# Designing a minibinder for a Kribbella CdiI immunity protein

The target is a CdiI immunity domain-containing protein from Kribbella: MTEEIHVSYSGEYWLKHSDAPFATFLAVVQSHLHSEADPDNFAALKRRAQSDRPDDAELQTFRSELSRLLAGDREGLPSDAIGLAADGDDWSTDDEFLLWLWQQLYPNEPVPSGQ

The starting binder has 87 residues: ERRERREERERRQRNWTGYLRGSLEVVEEEIRRRGLSLDPTEEDYERLEDIVIRRLGLGELPRDFVRKVIRAVFRVLRREARRRRRQ

In silico complex, binder last:
Amino acid sequence: MTEEIHVSYSGEYWLKHSDAPFATFLAVVQSHLHSEADPDNFAALKRRAQSDRPDDAELQTFRSELSRLLAGDREGLPSDAIGLAADGDDWSTDDEFLLWLWQQLYPNEPVPSGQ
Amino acid sequence: ERRERREERERRQRNWTGYLRGSLEVVEEEIRRRGLSLDPTEEDYERLEDIVIRRLGLGELPRDFVRKVIRAVFRVLRREARRRRRQ
């Protein structure tokens, strides 16, 4: 195991590092759910998720990263990253937010788990 | 049907993340060049707004919205600075 100096990254590390862990997930969350985002953006995200196009690479990556987060894989993710991206106070924990988000976007699919 | 293309254009034009990324680059460069504090003055904000609007082509956005983006940039930079100091 290699100890990475990148542990010093802020919770907004992905703004400068688009290839970093969970960067696609965080960018999609911020651009669609942040308090400054257009209110219609989340409805658009829902439509993208429900159309499930294989050629929508951003959303396929987003889904994969959300699945990993729900399954408990948080390697490389600062503890404040999700909260900063979403800029919301409606959820007490990241797990509550992630579960809510999955149920909104993929309501007919089982919630991914570590089991 | 043009729904997906329209949505993409709207995301680019009104995308908080895109404005934040672009402004972060511009503001960091100005901080380095001019030695600005991470606790900027009102005059600093006004100057940075002019620069950001010009460099990123944001003349059609409300100036107070550009100020919000720049404030968010400084929040990012202050958080990064705090993390570095803890090491």

The binder meets the site with its first and third helices. It packs against the target's Trp14, Leu15, Gln30 and His34, and pairs charges with target residues including Glu12, Lys16 and Glu36. Every structure and binding effect here is a computational prediction, not a measurement.

Replacements are always in the binder, and the residues they contact are the target's. Each round modifies the current lead, initially the starting binder.

## Round 1: N15S + E28D + F65R + E80Q

Problem: Binder Glu28 and Glu80 both form salt bridges with target Lys16; Asn15 and Phe65 lack steady contacts. Which should bind more strongly, variant or lead?

Solution: The lead, by prediction. The variant has no reliable pose. Shortening one acid and neutralizing the other may loosen the hold on Lys16.

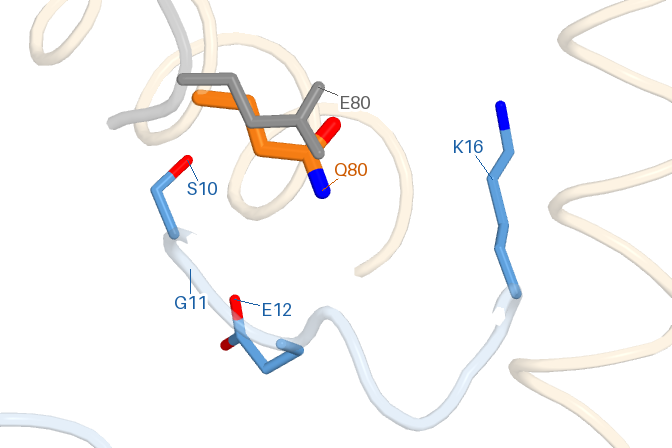
E80Q near target Glu12 and Lys16, with the old side chain gray, the new one orange and target residues blue. Here and below, any dashes link polar atoms that lie close in one sampled model; the text follows the consensus of the predictions, so the two can differ.

## Round 2: L20I + F65A + Q87V

Problem: Binder Leu20 rests on target Leu15, Gln87 rests on Ser8, and Phe65 has no steady partner. What outcome would you anticipate?

Solution: A large predicted decline, with no dependable pose. Isoleucine's branching may fit Leu15 poorly, or losing the phenylalanine ring may unsettle the binder's fold.

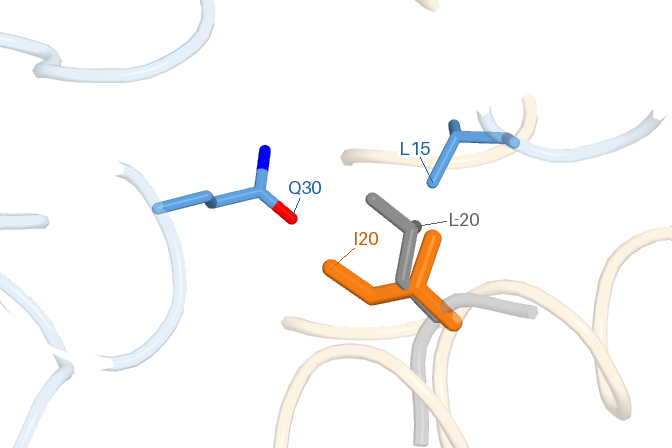
L20I overlaid on the earlier pose, beside target Leu15 and Gln30.

## Round 3: E7D + F65W + E80N

Problem: Of these binder positions, only Glu80 holds the target, through Lys16. Is this a stronger or weaker candidate?

Solution: Much weaker, the prediction says, and its placement is uncertain. Neutral asparagine cannot form the salt bridge, though the other replacements may also contribute.

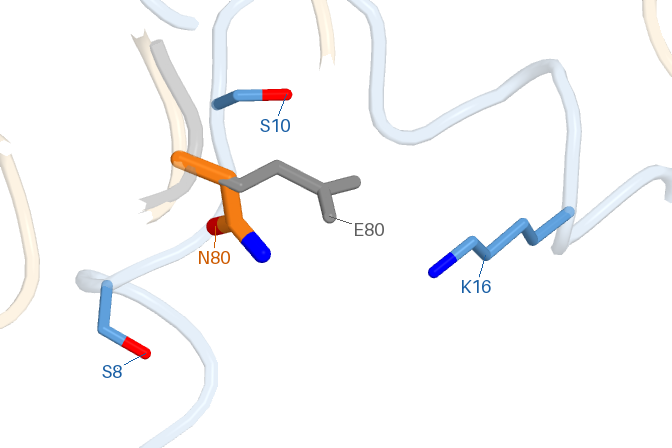
E80N overlaid on the earlier pose, near target Ser8, Ser10 and Lys16.

## Round 4: R11H + N15A + Q87K

Problem: Binder Gln87 touches target Ser8, while Arg11 and Asn15 make no lasting contact. Should we worry about binding?

Solution: Yes, it is predicted to worsen. No trustworthy pose emerges, and losing one peripheral contact would hardly explain that.

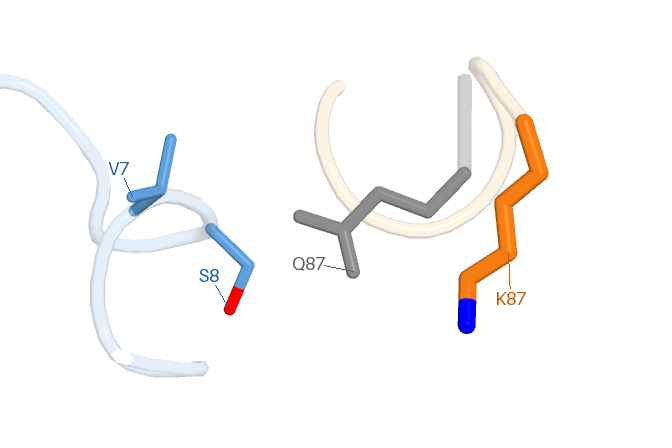
Q87K overlaid on the earlier pose, beside target Val7 and Ser8.

## Round 5: R3N + E4V + E28P + F65L

Problem: Binder Glu28 pairs with target Lys16; the other positions lack steady partners. How does the variant rank against the current lead?

Solution: Far below it in predicted binding, without a settled pose. Proline removes the charge and lacks the backbone NH a helix needs, making it a plausible culprit.

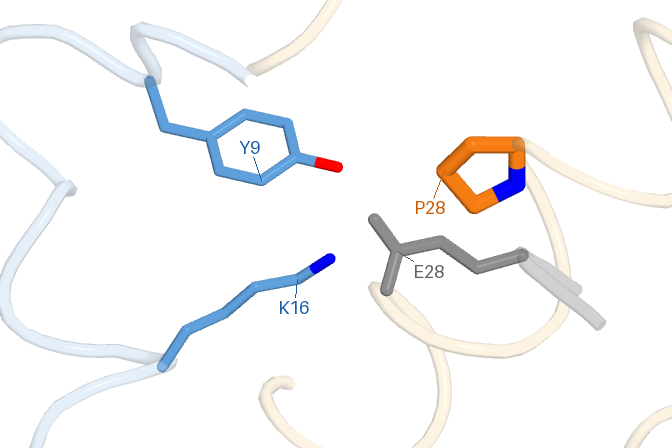
E28P near target Tyr9 and Lys16.

## Round 6: E7H + R11S + L24F

Problem: Binder Leu24 lies against target Leu15 and Lys16, while Glu7 and Arg11 hold nothing steadily. What do you expect?

Solution: A decline in computed binding. The pose is uncertain; perhaps a rigid ring crowds the space leucine fills.

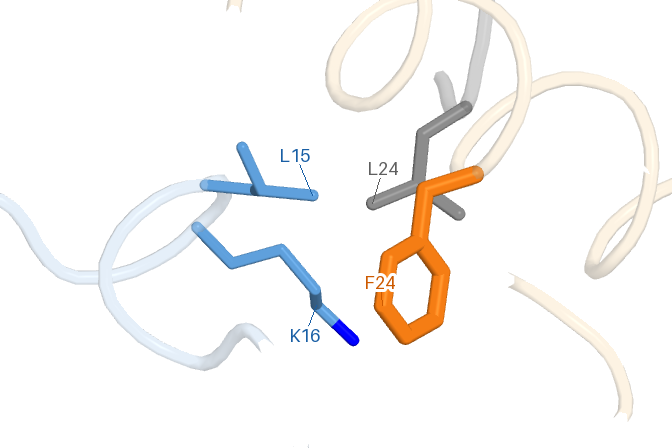
L24F beside target Leu15 and Lys16.

## Round 7: Q13N + W16F + R32E + E43A

Problem: Binder Trp16 packs against target Gln30, His34 and Glu36. Gln13, Arg32 and Glu43 have no steady contacts. Stronger candidate or weaker?

Solution: Stronger, by prediction, and it becomes the current lead. The pose shifts: Phe16 keeps those partners and adds Ser31 and Ala37, while Asn13 hydrogen-bonds to Asp38 and Asn41. Binder Thr17 gains a backbone hydrogen bond to target Ser31. Positions 32 and 43 remain unengaged. The smaller side chains may seat the first helix better, though this round cannot divide the credit.

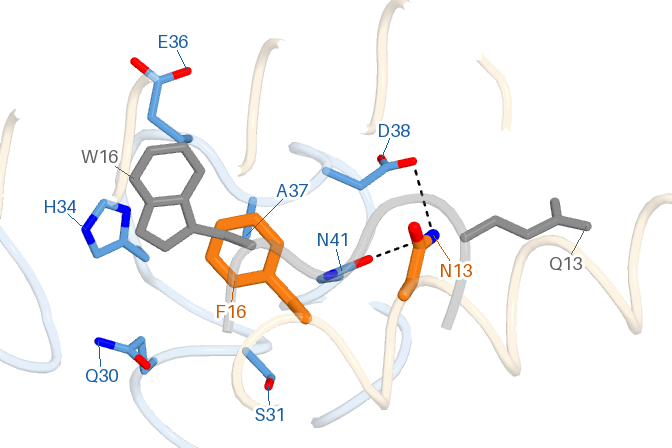
W16F and Q13N among target Gln30, Ser31, His34, Asp38 and Asn41.

## Round 8: R9E + R21Y + E28D + E80A

Problem: Binder Arg21 hydrogen-bonds to the backbone of target Trp14 and Leu15. Arg9 grazes Asp38, Glu80 grazes Gly11 and Glu12, and Glu28 now lacks a steady partner. Might this wreck binding?

Solution: Yes, predicted binding falls sharply, leaving no credible pose. Tyrosine may fit poorly beside Leu15, and the new Glu9 may repel Asp38.

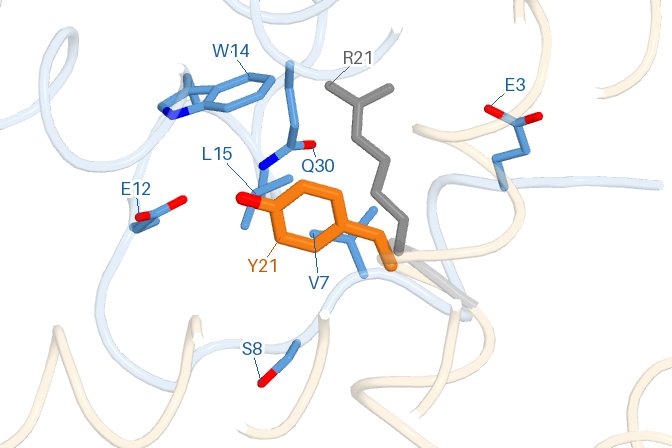
R21Y overlaid on the earlier pose, near target Trp14 and Leu15.

## Round 9: R21K + E25Q + K68Y + L77F

Problem: Binder Arg21 holds the same target backbone, Lys68 brushes Glu36, and Glu25 and Leu77 lack steady contacts. Which should bind better, variant or lead?

Solution: The lead, by a wide predicted margin. The variant cannot be placed reliably, so the cause is unclear; the new aromatic rings might disturb the third helix.

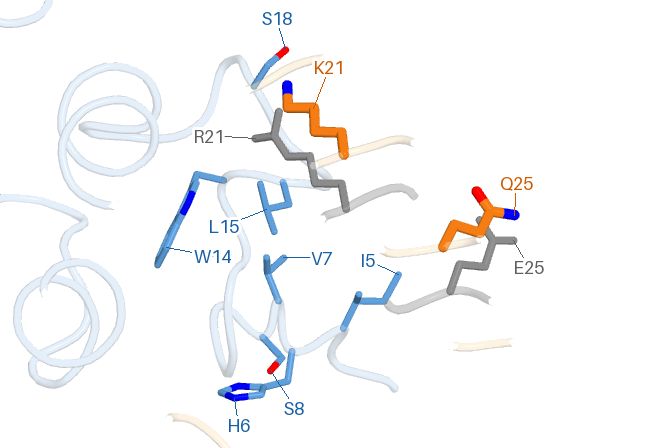
R21K and E25Q near target Trp14, Leu15 and Ser18.

## Round 10: R75K

Problem: Binder Arg75 hydrogen-bonds to target Ser35 and forms a salt bridge with Asp87. What would you anticipate from lysine?

Solution: A predicted improvement, which we carry forward. Lys75 keeps both interactions and adds a salt bridge to Glu36, while binder Glu80 gains hydrogen bonds to target Ser10 and Gly11. The more compact cation may let the third helix settle better against this acidic patch.

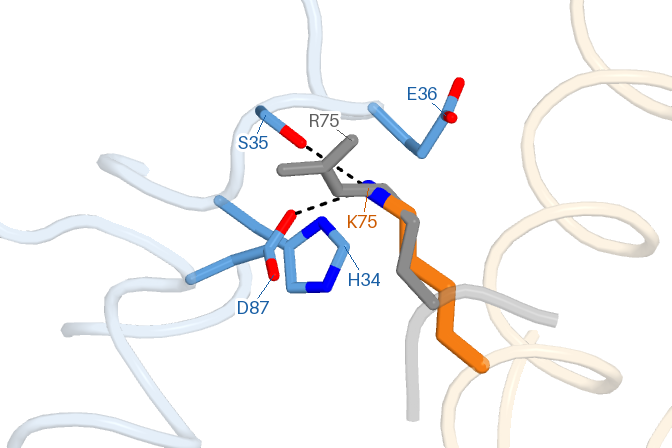
R75K beside target Ser35, Glu36 and Asp87.

## Round 11: R6A + R14W + R83Y

Problem: Binder Arg6 and Arg14 sit near like charges, target Arg47 and Arg48 respectively. Arg83 touches Gly11 and pairs with Asp80. Is the variant stronger or weaker?

Solution: Neither; predicted binding is about equal, so the lead stays. Ala6 loses contact, Trp14 packs on His32 and Arg48, and Tyr83 hydrogen-bonds to Ser8. Relieved repulsion may be offset by losing the Asp80 bridge and binder Asn13's hydrogen bond to Asp38.

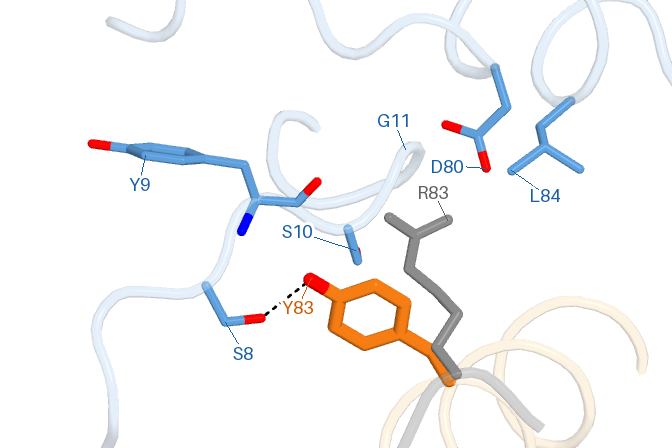
R83Y near target Ser8, Ser10 and Asp80.

## Round 12: R5E + G18K + R82E

Problem: Binder Arg5, Gly18 and Arg82 all lack steady target contacts. Is there reason to fear for binding?

Solution: No, it is predicted to improve, and this becomes the current lead. The new residues also lack steady partners, so contacts do not explain the gain. Replacing glycine may stiffen the helix, and lowering the positive charge may ease internal repulsion.

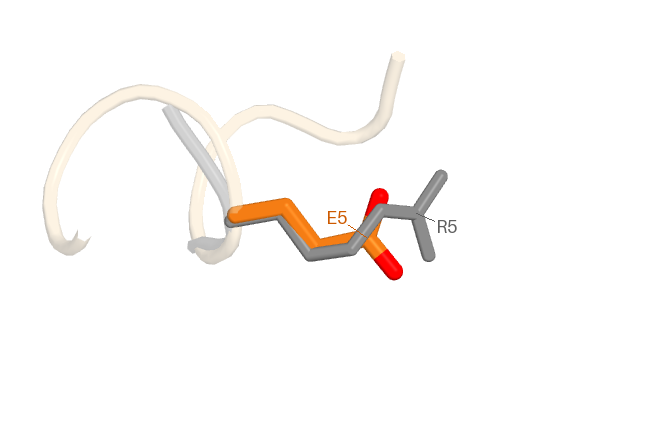
R5E, with no target residue close enough to draw.

## Round 13: N13R + F16Y + K75R + V76I

Problem: Binder Asn13 holds target Asp38 and Asn41, and Phe16 nestles among Gln30, Ser31, His34, Glu36 and Ala37. Lys75 bridges Glu36 and Asp87; Val76 touches Tyr9, Glu12 and Leu15. How do variant and lead rank?

Solution: The variant is predicted to be far weaker. Arg13 loses Asp38 and approaches positive Arg47. Tyr16 hydrogen-bonds to His34 but loses Glu36 and Ala37, and Ile76 keeps only Glu12. Arg75 retains both bridges, so the trouble probably lies more with extra bulk at the other positions.

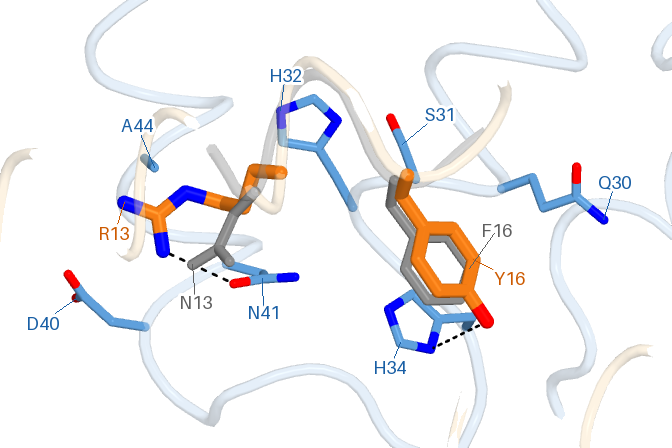
F16Y and N13R near target Gln30, His34, Asn41 and Ala44.

## Round 14: F16W

Problem: Binder Phe16 touches target Gln30, Ser31, His34, Glu36 and Ala37. What should tryptophan alone do?

Solution: It lowers predicted binding. Trp16 misses Glu36 and Ala37, and binder Asn13 and Arg14 lose hydrogen bonds to target Asp38 and Ser31 respectively. The larger ring seems to displace its neighbors, supporting a role for phenylalanine in round 7.

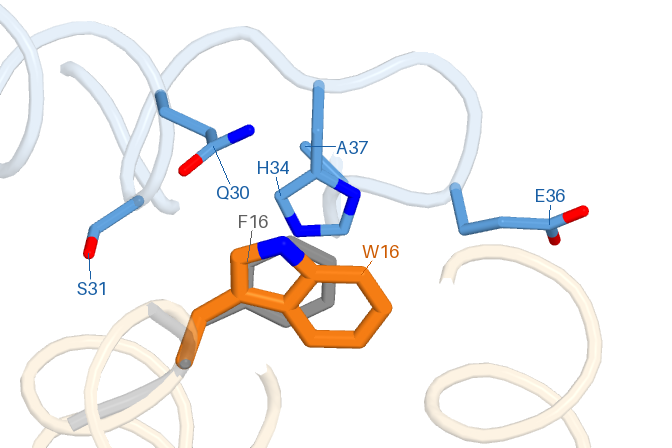
F16W among target Gln30, Ser31, His34, Glu36 and Ala37.

## Round 15: N13R + K75R + V76A + R79D

Problem: Binder Asn13 holds target Asp38 and Asn41, Lys75 pairs with Glu36 and Asp87, Val76 packs around Leu15, and Arg79 bridges Glu12 and Asp87. Stronger or weaker?

Solution: Far weaker, as modelled, with no convincing pose. Asp79 would face two acids, a likely source of repulsion, and alanine offers less packing surface.

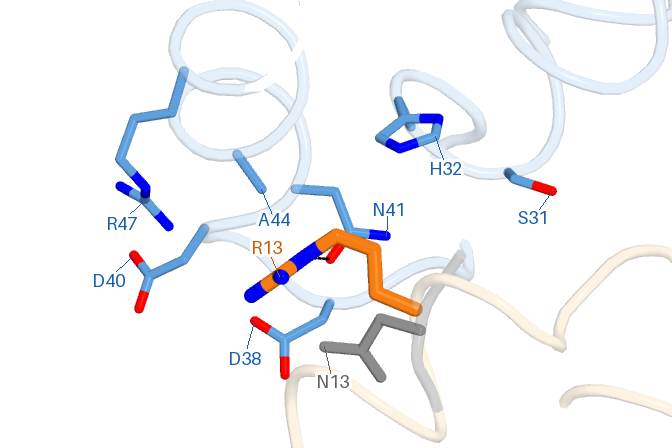
N13R near target Asp38, Asn41 and Arg47.

## Round 16: F16W + R21L + R84N

Problem: Binder Phe16 occupies its patch around target His34. Arg21 hydrogen-bonds to Trp14's backbone and touches Leu15 and Ser18; Arg84 skims Ser8. Should we be concerned?

Solution: Yes, predicted binding drops steeply. Trp16 keeps only Gln30 and Ser31, Leu21 packs on Leu15 and Lys16, and Asn84 makes no steady contact. Tryptophan, unfavorable alone, probably accounts for part of the loss.

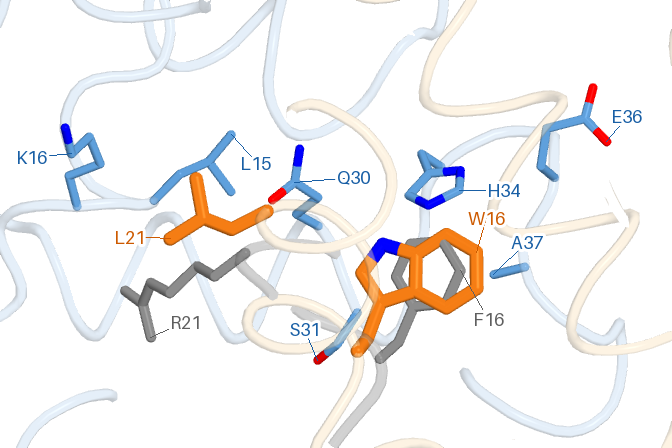
F16W and R21L near target Leu15, Lys16, Gln30 and Ser31.

## Round 17: F16M + R21K + L24M + E80K

Problem: Binder Phe16 and Arg21 start as in the previous round. Leu24 touches target Leu15 and Lys16, and Glu80 hydrogen-bonds to Tyr9's backbone. Which should bind more strongly, variant or lead?

Solution: The lead, by far, in the prediction. Met16 keeps only Ser31, Lys21 and Met24 keep only Leu15, and Lys80 disengages. The bridge from binder Glu28 to target Lys16 also disappears. Flexible methionine probably cannot reproduce the ring's broad packing.

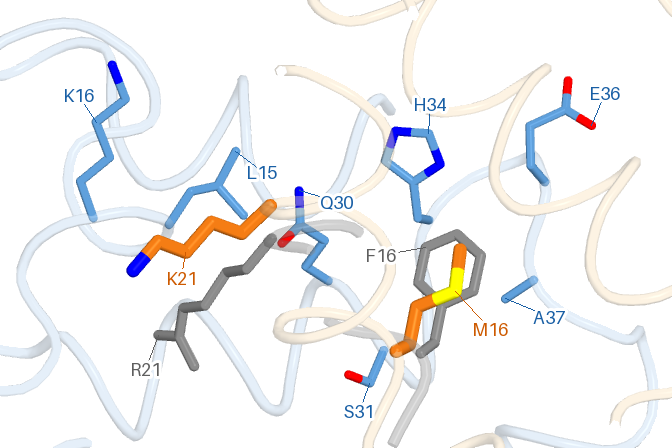
F16M and R21K near target Leu15, Gln30 and Ser31.

## Round 18: R14H + R21N + R71E + A72S

Problem: Binder Arg14 has a backbone hydrogen bond to target Ser31 and lies against Arg48. Arg21 holds Trp14's backbone. Arg71 pairs with Glu36, which Ala72 also touches. What outcome do you anticipate?

Solution: A large computed decline, and no reliable pose. Glu71 would turn attraction to Glu36 into repulsion, one likely contributor.

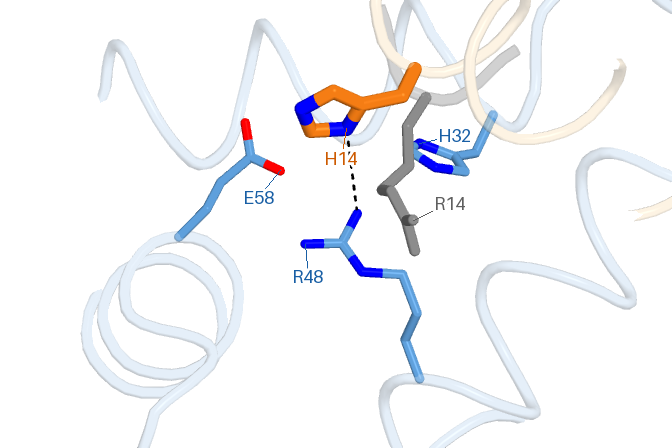
R14H near target His32, Arg48 and Glu58.

## Round 19: R21I + G22Q + I70L + R86G

Problem: Binder Arg21 hydrogen-bonds to target Trp14's backbone and touches Leu15 and Ser18. Gly22, Ile70 and Arg86 lack steady contacts. Is this candidate stronger or weaker?

Solution: Stronger, by prediction, and it takes the lead. Ile21 simply packs on Leu15, so the hydrogen bond appears dispensable here. The other new residues have no steady partners. Isoleucine may suit that nonpolar surface and Gln22 may firm up the helix, but neither is tested alone.

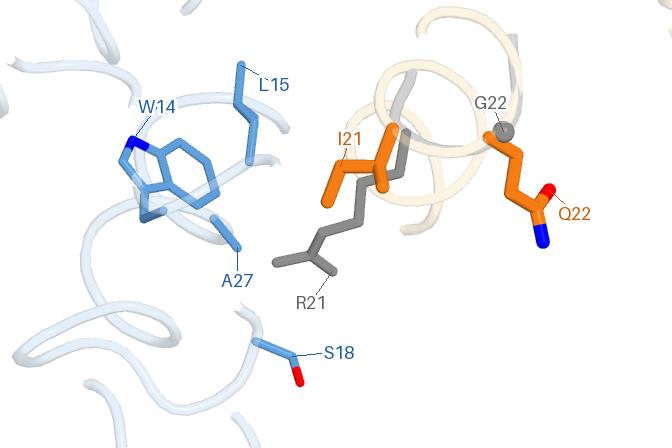
R21I and G22Q near target Trp14, Leu15, Ser18 and Ala27.

## The resulting design

The best design overall combines the replacements from rounds 7, 10, 12 and 19. Its modelled interface is confident, and it is predicted to bind far better than the start.

Final sequence: ERREEREERERRNRNFTKYLIQSLEVVEEEIERRGLSLDPTEADYERLEDIVIRRLGLGELPRDFVRKVLRAVFKVLRREAERRRGQ

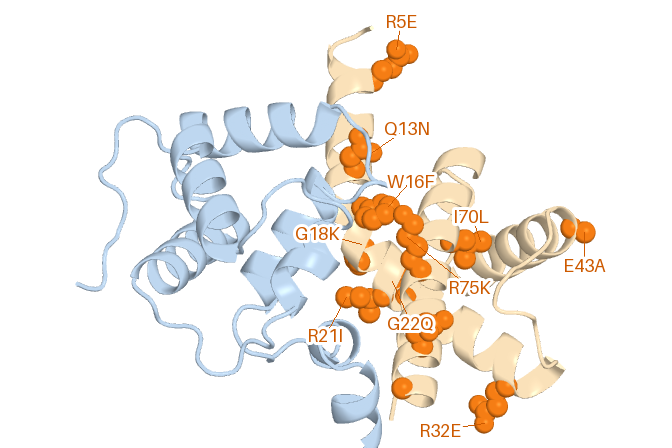
The final complex, with the target pale blue, the binder pale orange and side chains that differ from the start as orange spheres.

## What this target wants

On the binder's first helix, the predictions favor phenylalanine at 16, against target Gln30, Ser31, His34, Glu36 and Ala37. Compact polar residues flank it: Asn13 bonds to target Asp38 and Asn41, and Thr17 to Ala27, Gln30 and Ser31. Aliphatic side chains at binder positions 20, 21, 24 and 76 cover target Leu15.

On the third helix, they favor positive charges at 71, 75, 79 and 83, facing target Glu36, Asp87 and Glu12, with lysine preferred at 75. Binder Glu10 and Glu28 complement target Arg47 and Lys16, while Glu80 holds the backbone of target Tyr9.

The clearest thing to avoid is tryptophan at 16. The predictions also disfavor designs with tyrosine or methionine there, arginine at 13, proline at 28, acids at 71 or 79, or no glutamate at 80, although each of those warnings rests on replacements made in combination.